Engineer: The starting design is a nanobody against a MobA-like NTP transferase domain-containing protein from Spirochaetota.

Target: MMIQTVLLAAGSSSRMGEVKPLLPYQGESLVIHALKAALQASFRVVVVTGFYAERIEEVLKPYRETYAGHLSIIRNPHPEAGQFSSTLCGVRALDPDQTFAITMADLPLVTAGHYTRLVQALAGYEAVRPFCNQVPGHPVLCAAALRPIVLGLPDTATMRELLAGRKVCNLEDDDPAWTTDIDTPEAYQRLIRFSQSTDRPSHPC

Nanobody: QLQLVESGGGLVQAGGSMRLSCAASRNIVNLLMGWHRQAPGKQRELVAKIRRSRTYYADSVKGRFTISRDNTKNTVYLQMNSLKVEDTAVYYCAAIDPPEHKSYWGQGTQVTVSS

In silico complex, binder last:
């Protein structure tokens, strides 16, 4: 089953002069890693930008051209209202009556295979949420019927509130990709060290 | 490397039908395949797209055009019914290979709908 995906890239995250979705990893920005996985898994991808919209859109420009008709990039005009205001912007832009995922730009280890696992787990549920070591992760996969429910929630809502009382598959898995969001300098350094594990260890001295 | 070759275009009367074919030089199972068209003096526009079993159509062609594929022949088709003069354009086959993030285009085939 081909799905639609909302990729959230609207956060204000840089107190250290860095725009976290633009941090480099293996020669590309974090947002590009997340985008590539979403594009491989999805018939359509909607990227929602906000605080750093112009800078992020510049990095996305080659993909907008390549994926014309399959990739939309929209701005949340009020990103200060919180992350769910961006979720509403993205979900509103989706085609109705189709399964959709909600994910974030700072999850560079999520692959198209992770999306496949979510799709396989959806049958009989309203949503699938991954967990690693009991920590909730992303992407979150939603059955088509949740789209109008999302759109009925206020800008101040949360994913937890959306999913409360719904029939949700909690996909427990020990793959850290589901929960490895790059939101601190320490998380970023761990990501860089992980990628270097394919090099010779290193220290000849 | 992916080569796309369109065929099946030509002249047809309004209300008529025509089928376009796009032969690919390799396996298309995992490709995002589509048809675009460009009328004189206009920008190229998406007509239809298909990936696995999922299809999309532009509003101007919904209910009249059908995209399909034959994976054993590495071929994508566009069946065009109830043709209108406004459908006159050069039709291009396109493919995107998402792991490579690269689009491939055919050379185009002319479709002319006479009134």
């Amino acid at each position: 089953m081909m799905i639609q995906t909302v990729l959230l890239a609207a956060g204000s995250s840089s107190r250290m002069g860095e725009v976290k979705p633009l941090l480099p990893y293996q020669g590309e920005s974090l947002v590009i890693h997340a985008l590539k996985a979403a594009l491989q898994a999805s018939f359509r991808v909607v990227v929602v930008t906000g605080f750093y919209a112009e800078r992020i859109e510049e990095v996305l420009k080659p993909y907008r051209e390549t994926y014309a008709g399959h990739l939309s990039i929209i701005r949340n005009p009020h990103p200060e209202a919180g992350q769910f205001s961006s979720t509403l912007c993205g979900v509103r832009a989706l085609d109705p009556d189709q399964t959709f995922a909600i994910t974030m730009a700072d999850l560079p280890l999520v692959t198209a295979g992770h999306y496949t696992r979510l799709v396989q787990a959806l049958a009989g549920y309203e949503a699938v949420r991954p967990f690693c070591n009991q920590v909730p992760g992303h992407p979150v996969l939603c059955a088509a019927a949740l789209r109008p429910i999302v759109l009925g929630l206020p800008d101040t809502a949360t994913m937890r509130e959306l999913l409360a009382g719904r029939k949700v598959c909690n996909l427990e898995d020990d793959d850290p990709a589901w929960t490895t969001d790059i939101d601190t300098p320490e998380a970023y350094q761990r990501l860089i060290r992980f990628s270097q594990s394919t090099d010779r260890p290193s220290h000849p001295c | 490397q992916l080569q796309l070759v369109e065929s099946g275009g030509g002249l047809v009367q309004a209300g008529g039908s025509m089928r376009l074919s796009c032969a690919a030089s390799r396996n298309i199972v995992n490709l995002l395949m589509g048809w675009h068209r460009q009328a004189p003096g206009k920008q190229r526009e998406l007509v239809a797209k298909i990936r696995r079993s999922r299809t999309y159509y532009a509003d101007s062609v919904k209910g009249r055009f059908t995209i399909s594929r034959d994976n054993t022949k590495n071929t994508v088709y566009l069946q065009m019914n109830s043709l209108k003069v406004e459908d006159t354009a050069v039709y291009y086959c396109a493919a995107i290979d998402p792991p490579e993030h690269k689009s491939y285009w055919g050379q185009g085939t002319q479709v002319t709908v006479s009134s």

How does it sit?

Analyst: All structures and binding effects here are predictions, not measurements. Numbering runs sequentially along each chain, without an antibody scheme. The binder's CDR1 residue L32 rests on target H70. In CDR2, K49, R54 and Y56 gather around target F43, while R51 hydrogen-bonds to the target backbone. In CDR3, I96, P98 and H101 meet the target's helices at K36, Q40, Y63 and Y67.

Engineer: Call the best design so far the template. What does the binder swap H101W do?

Analyst: Predicted binding is far weaker. Histidine lies against target K36, Y63 and Y67 and hydrogen-bonds to Y67. Tryptophan yields no reliable pose, perhaps because its double ring is too large.

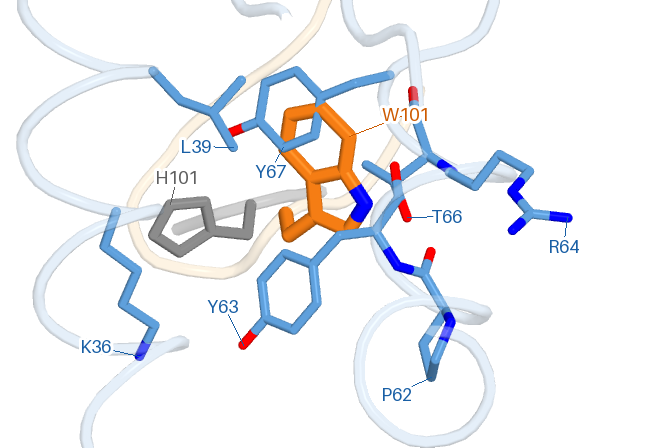
H101W laid onto the template's pose near target K36, Y63 and Y67, with the old side chain gray, the new orange and the target blue. In every panel, a dashed line is a polar contact in that particular model; the text counts only contacts that most of the models share.

Engineer: What about R54S, P98F and H101F together?

Analyst: The modelled interaction is about unchanged. S54 keeps target F43 but gives up arginine's hydrogen bonds to M2 and Q98. Both phenylalanines touch target L39, Q40 and Y67, though the hydrogen bond to Y67 goes. Gains may offset losses.

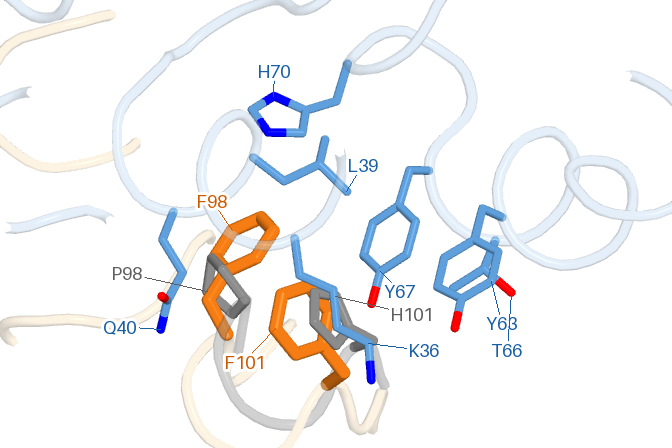
H101F and P98F beside target K36, L39, Q40 and Y67.

Engineer: And R51H?

Analyst: This candidate is far more likely to bind, by the model, and becomes the template. Arginine touches target M2 and hydrogen-bonds to the backbone of L39, Q40 and S42. Histidine drops those bonds and lies against both M2 and F43, suggesting that a compact ring suits this hydrophobic patch.

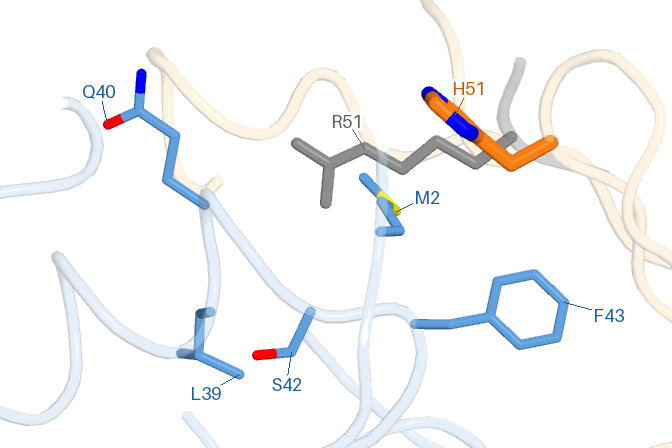
R51H with target M2, L39, Q40, S42 and F43.

Engineer: How does I96S fare?

Analyst: It is predicted to destabilize the complex greatly. Isoleucine sits against the rings of target Y67 and H70. Small, polar serine probably cannot replace that surface, and the binder has no dependable placement.

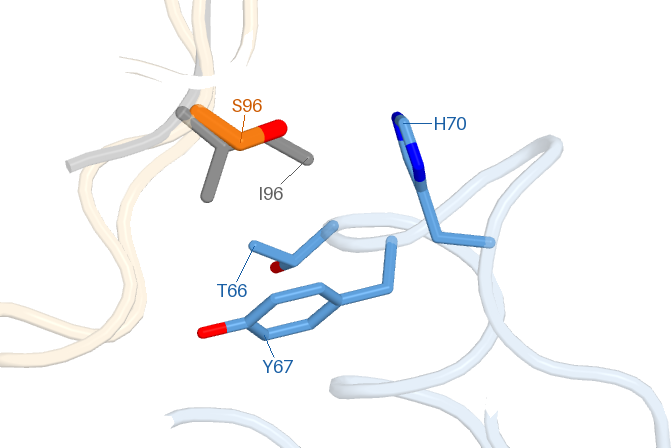
I96S on the template's pose, near target T66, Y67 and H70.

Engineer: S103D, further along CDR3?

Analyst: The modelled interaction gets much weaker. Serine touches target T66, whereas aspartate leaves the pose uncertain. A charge may be costly so close to the helix.

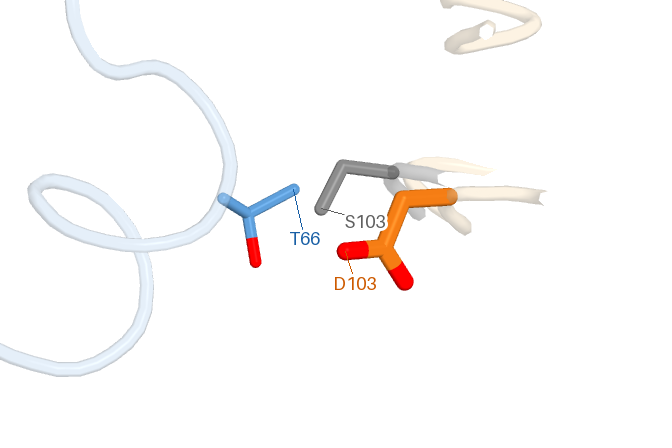
S103D beside target T66.

Engineer: Suppose CDR2 takes R52E, R54M and Y56W.

Analyst: That is expected to enhance affinity, and all three carry forward. Position 52 has no lasting contact either way. M54 loses arginine's hydrogen bonds to target M2 and Q98 but lies on M2 and F43, while W56 keeps tyrosine's contact with F43. Hydrophobic cover may help, though no single swap can take the credit.

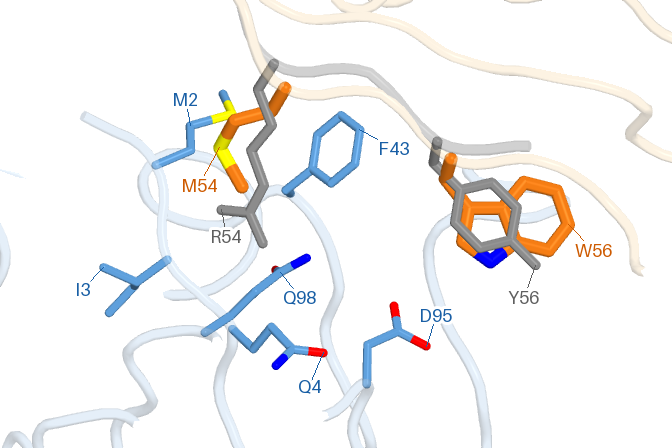
R54M and Y56W near target M2, F43 and Q98.

Engineer: What happens with L32M in CDR1?

Analyst: Predicted binding is much weaker. In this template, leucine touches target M2, F43 and H70. Methionine keeps the latter two but misses M2, so a branched side chain may fit better.

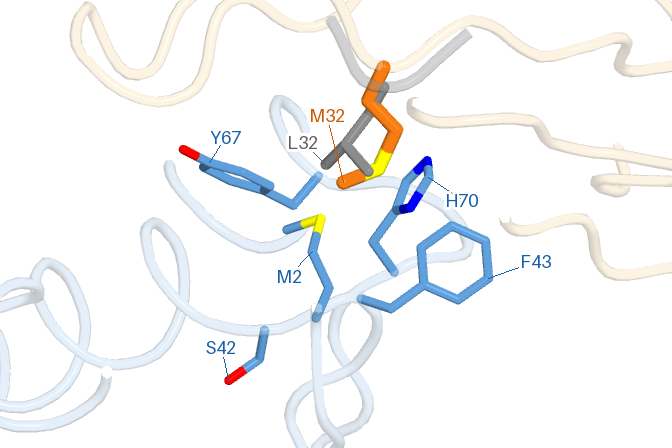
L32M among target M2, F43 and H70.

Engineer: And L32V?

Analyst: It is expected to reduce affinity sharply. Valine reaches only target H70, losing M2 and F43. It is branched but apparently too short.

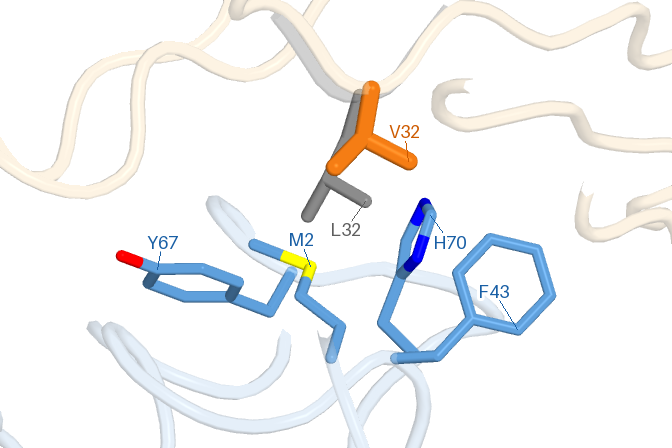
L32V with target M2, F43, Y67 and H70.

Engineer: What does H101Q give?

Analyst: A candidate far less likely to bind, by the model. Glutamine can hydrogen-bond, yet no trustworthy pose emerges. Histidine's flat ring may be what fits against target K36, Y63 and Y67.

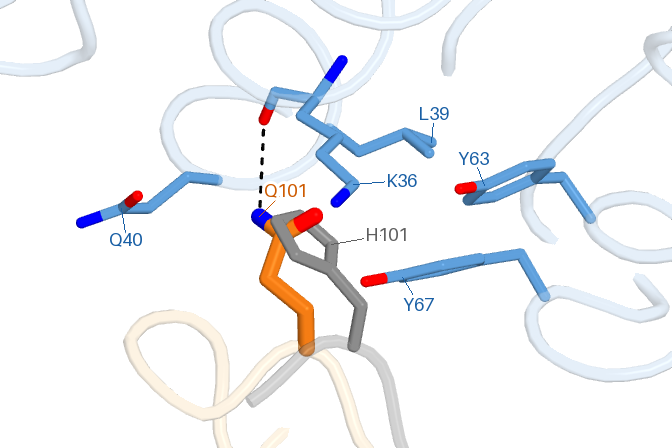
H101Q near target K36, Y63 and Y67.

Engineer: How about I96L?

Analyst: The modelled interaction gets weaker. Leucine keeps target Y67 and H70 and adds T66, but the binder's framework residue H36 loses target A68. The different branching may shift how the nanobody sits.

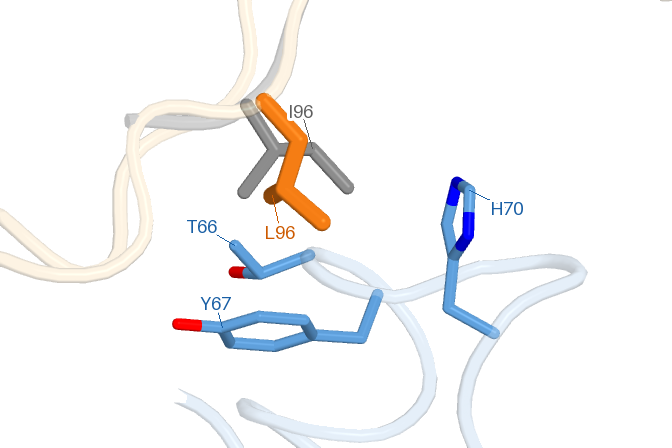
I96L beside target T66, Y67 and H70.

Engineer: And P99Q?

Analyst: It is predicted to stabilize the complex, so it joins the template. Both proline and glutamine only graze target Q40, but binder H101 now contacts Q40 too. Replacing the rigid proline may let CDR3 settle closer.

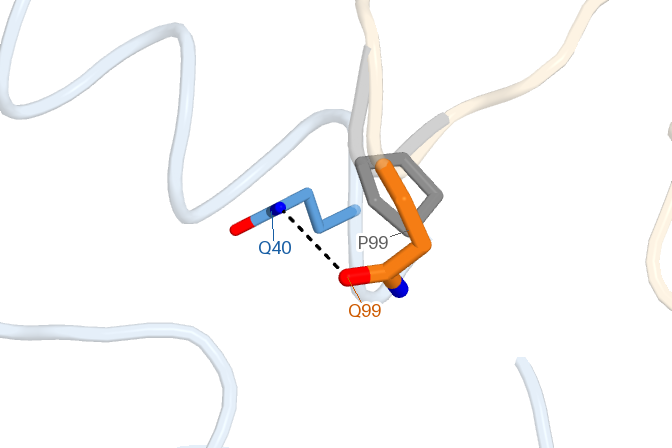
P99Q next to target Q40.

Engineer: What about combining L32M, I96W and P98N?

Analyst: Predicted binding is far weaker, with no convincing pose. In the template, L32 and I96 both lean on target H70, while P98 merely brushes the target. L32M was already unfavorable alone, but each swap's share here is unknown.

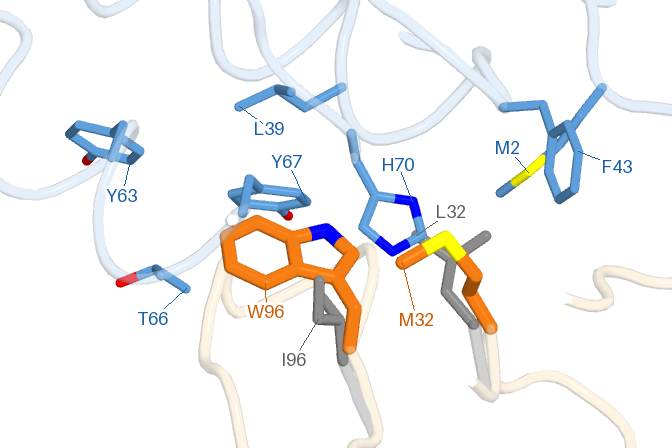
I96W and L32M on the template's pose, near target M2, F43, Y67 and H70.

Engineer: How does L32Y compare?

Analyst: It is expected to reduce affinity. Tyrosine keeps target M2 and H70, trades F43 for Y67, and hydrogen-bonds to the backbone of L39 and S42. Those bonds may not repay the cost of fitting a larger, more polar group.

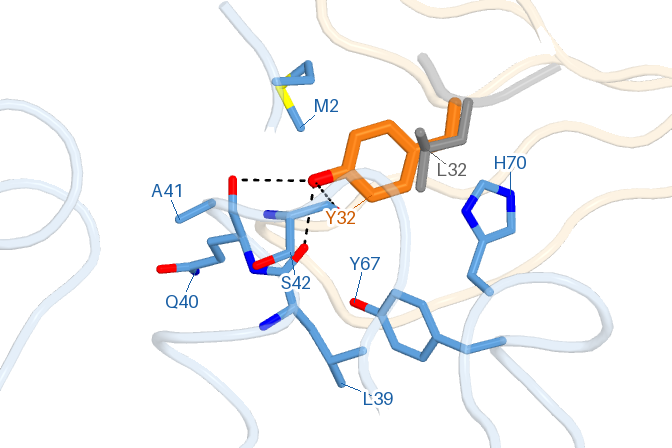
L32Y with target M2, L39, S42, Y67 and H70.

Engineer: And K49I, H51F and H101Q together?

Analyst: By the model, that candidate is much less likely to bind. It cannot be placed reliably. The swaps remove lysine's hydrogen bonds to the target backbone and replace both interface histidines in CDR2 and CDR3. H101Q was damaging alone, so this says little about H51F.

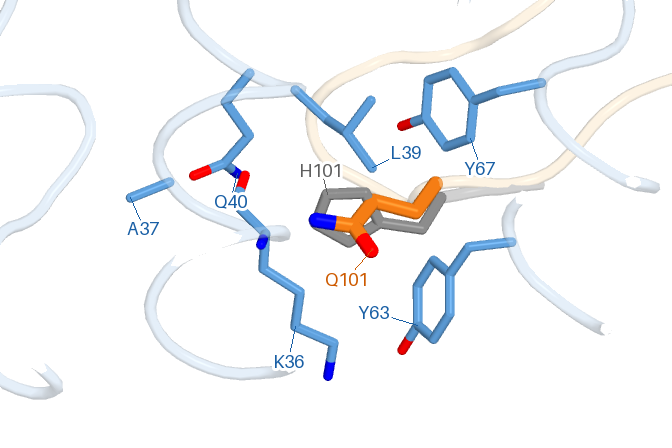
H101Q on the template's pose, near target K36, Q40, Y63 and Y67.

Engineer: What does L32I do?

Analyst: Predicted binding stays about the same, and the template keeps leucine. Isoleucine loses target F43 but holds M2 and H70. Alongside methionine and valine, this suggests that reaching M2 matters more here than reaching F43.

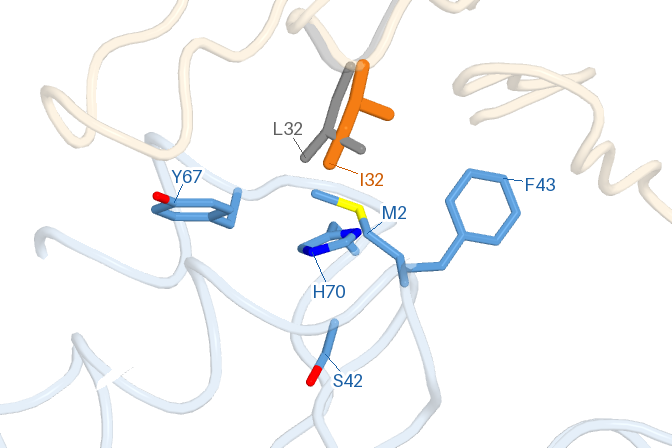
L32I among target M2, F43 and H70.

Engineer: And K49L?

Analyst: It is predicted to destabilize the complex severely. Lysine lies along target F43 and H70 and hydrogen-bonds to the backbone of F43 and G69. Leucine's side chain cannot make those bonds, which may explain why no clear pose appears.

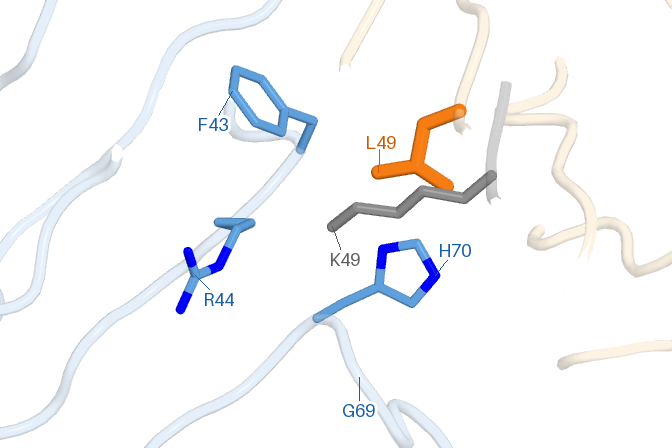
K49L near target F43, G69 and H70.

Engineer: How about H51W?

Analyst: The modelled interaction gets weaker. Tryptophan keeps target F43 but exchanges M2 for S42, and binder L32 also loses target M2. The larger ring probably disturbs the fit they share.

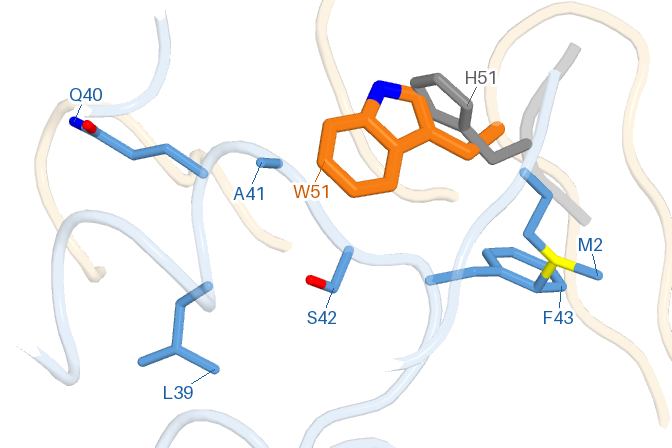
H51W beside target M2, S42 and F43.

Engineer: Which candidate ranks highest overall?

Analyst: The one carrying R51H, R52E, R54M, Y56W and P99Q. Its predicted binding is far stronger than the start's, and its interface is modelled with confidence.

Its sequence is: QLQLVESGGGLVQAGGSMRLSCAASRNIVNLLMGWHRQAPGKQRELVAKIHESMTWYADSVKGRFTISRDNTKNTVYLQMNSLKVEDTAVYYCAAIDPQEHKSYWGQGTQVTVSS

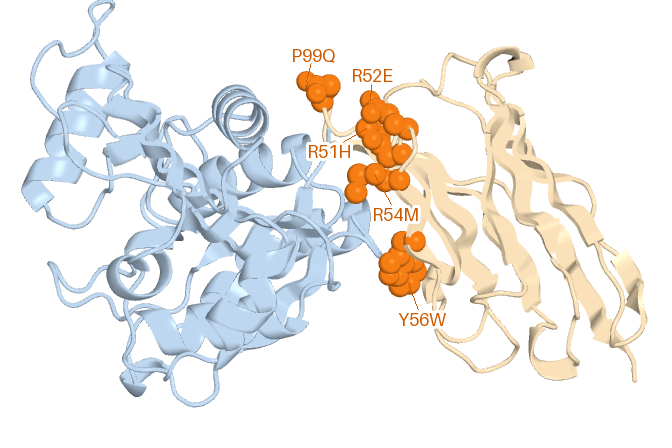
The whole final complex, target pale blue and binder pale orange, with R51H, R52E, R54M, Y56W and P99Q as orange spheres.

Engineer: So what does this target want from a binder?

Analyst: The predictions favor close-fitting cover over target M2, F43 and H70. On the binder, that means leucine or isoleucine at 32, a compact histidine at 51, and lysine at 49 to bond with the target backbone. Hydrophobic M54 and W56 are favored as a set with E52.

Along the target's helices, they favor the binder's isoleucine at 96, histidine at 101 and small, neutral serine at 103, with glutamine at 99 probably helping indirectly. Phenylalanine at 101 appears tolerated, though it is seen only alongside other swaps.

They argue against tryptophan at 51 or 101, glutamine at 101, leucine at 49, serine or leucine at 96, aspartate at 103, and methionine, valine or tyrosine at 32. At binder positions 32 and 51, shape seems to count for more than extra hydrogen bonds.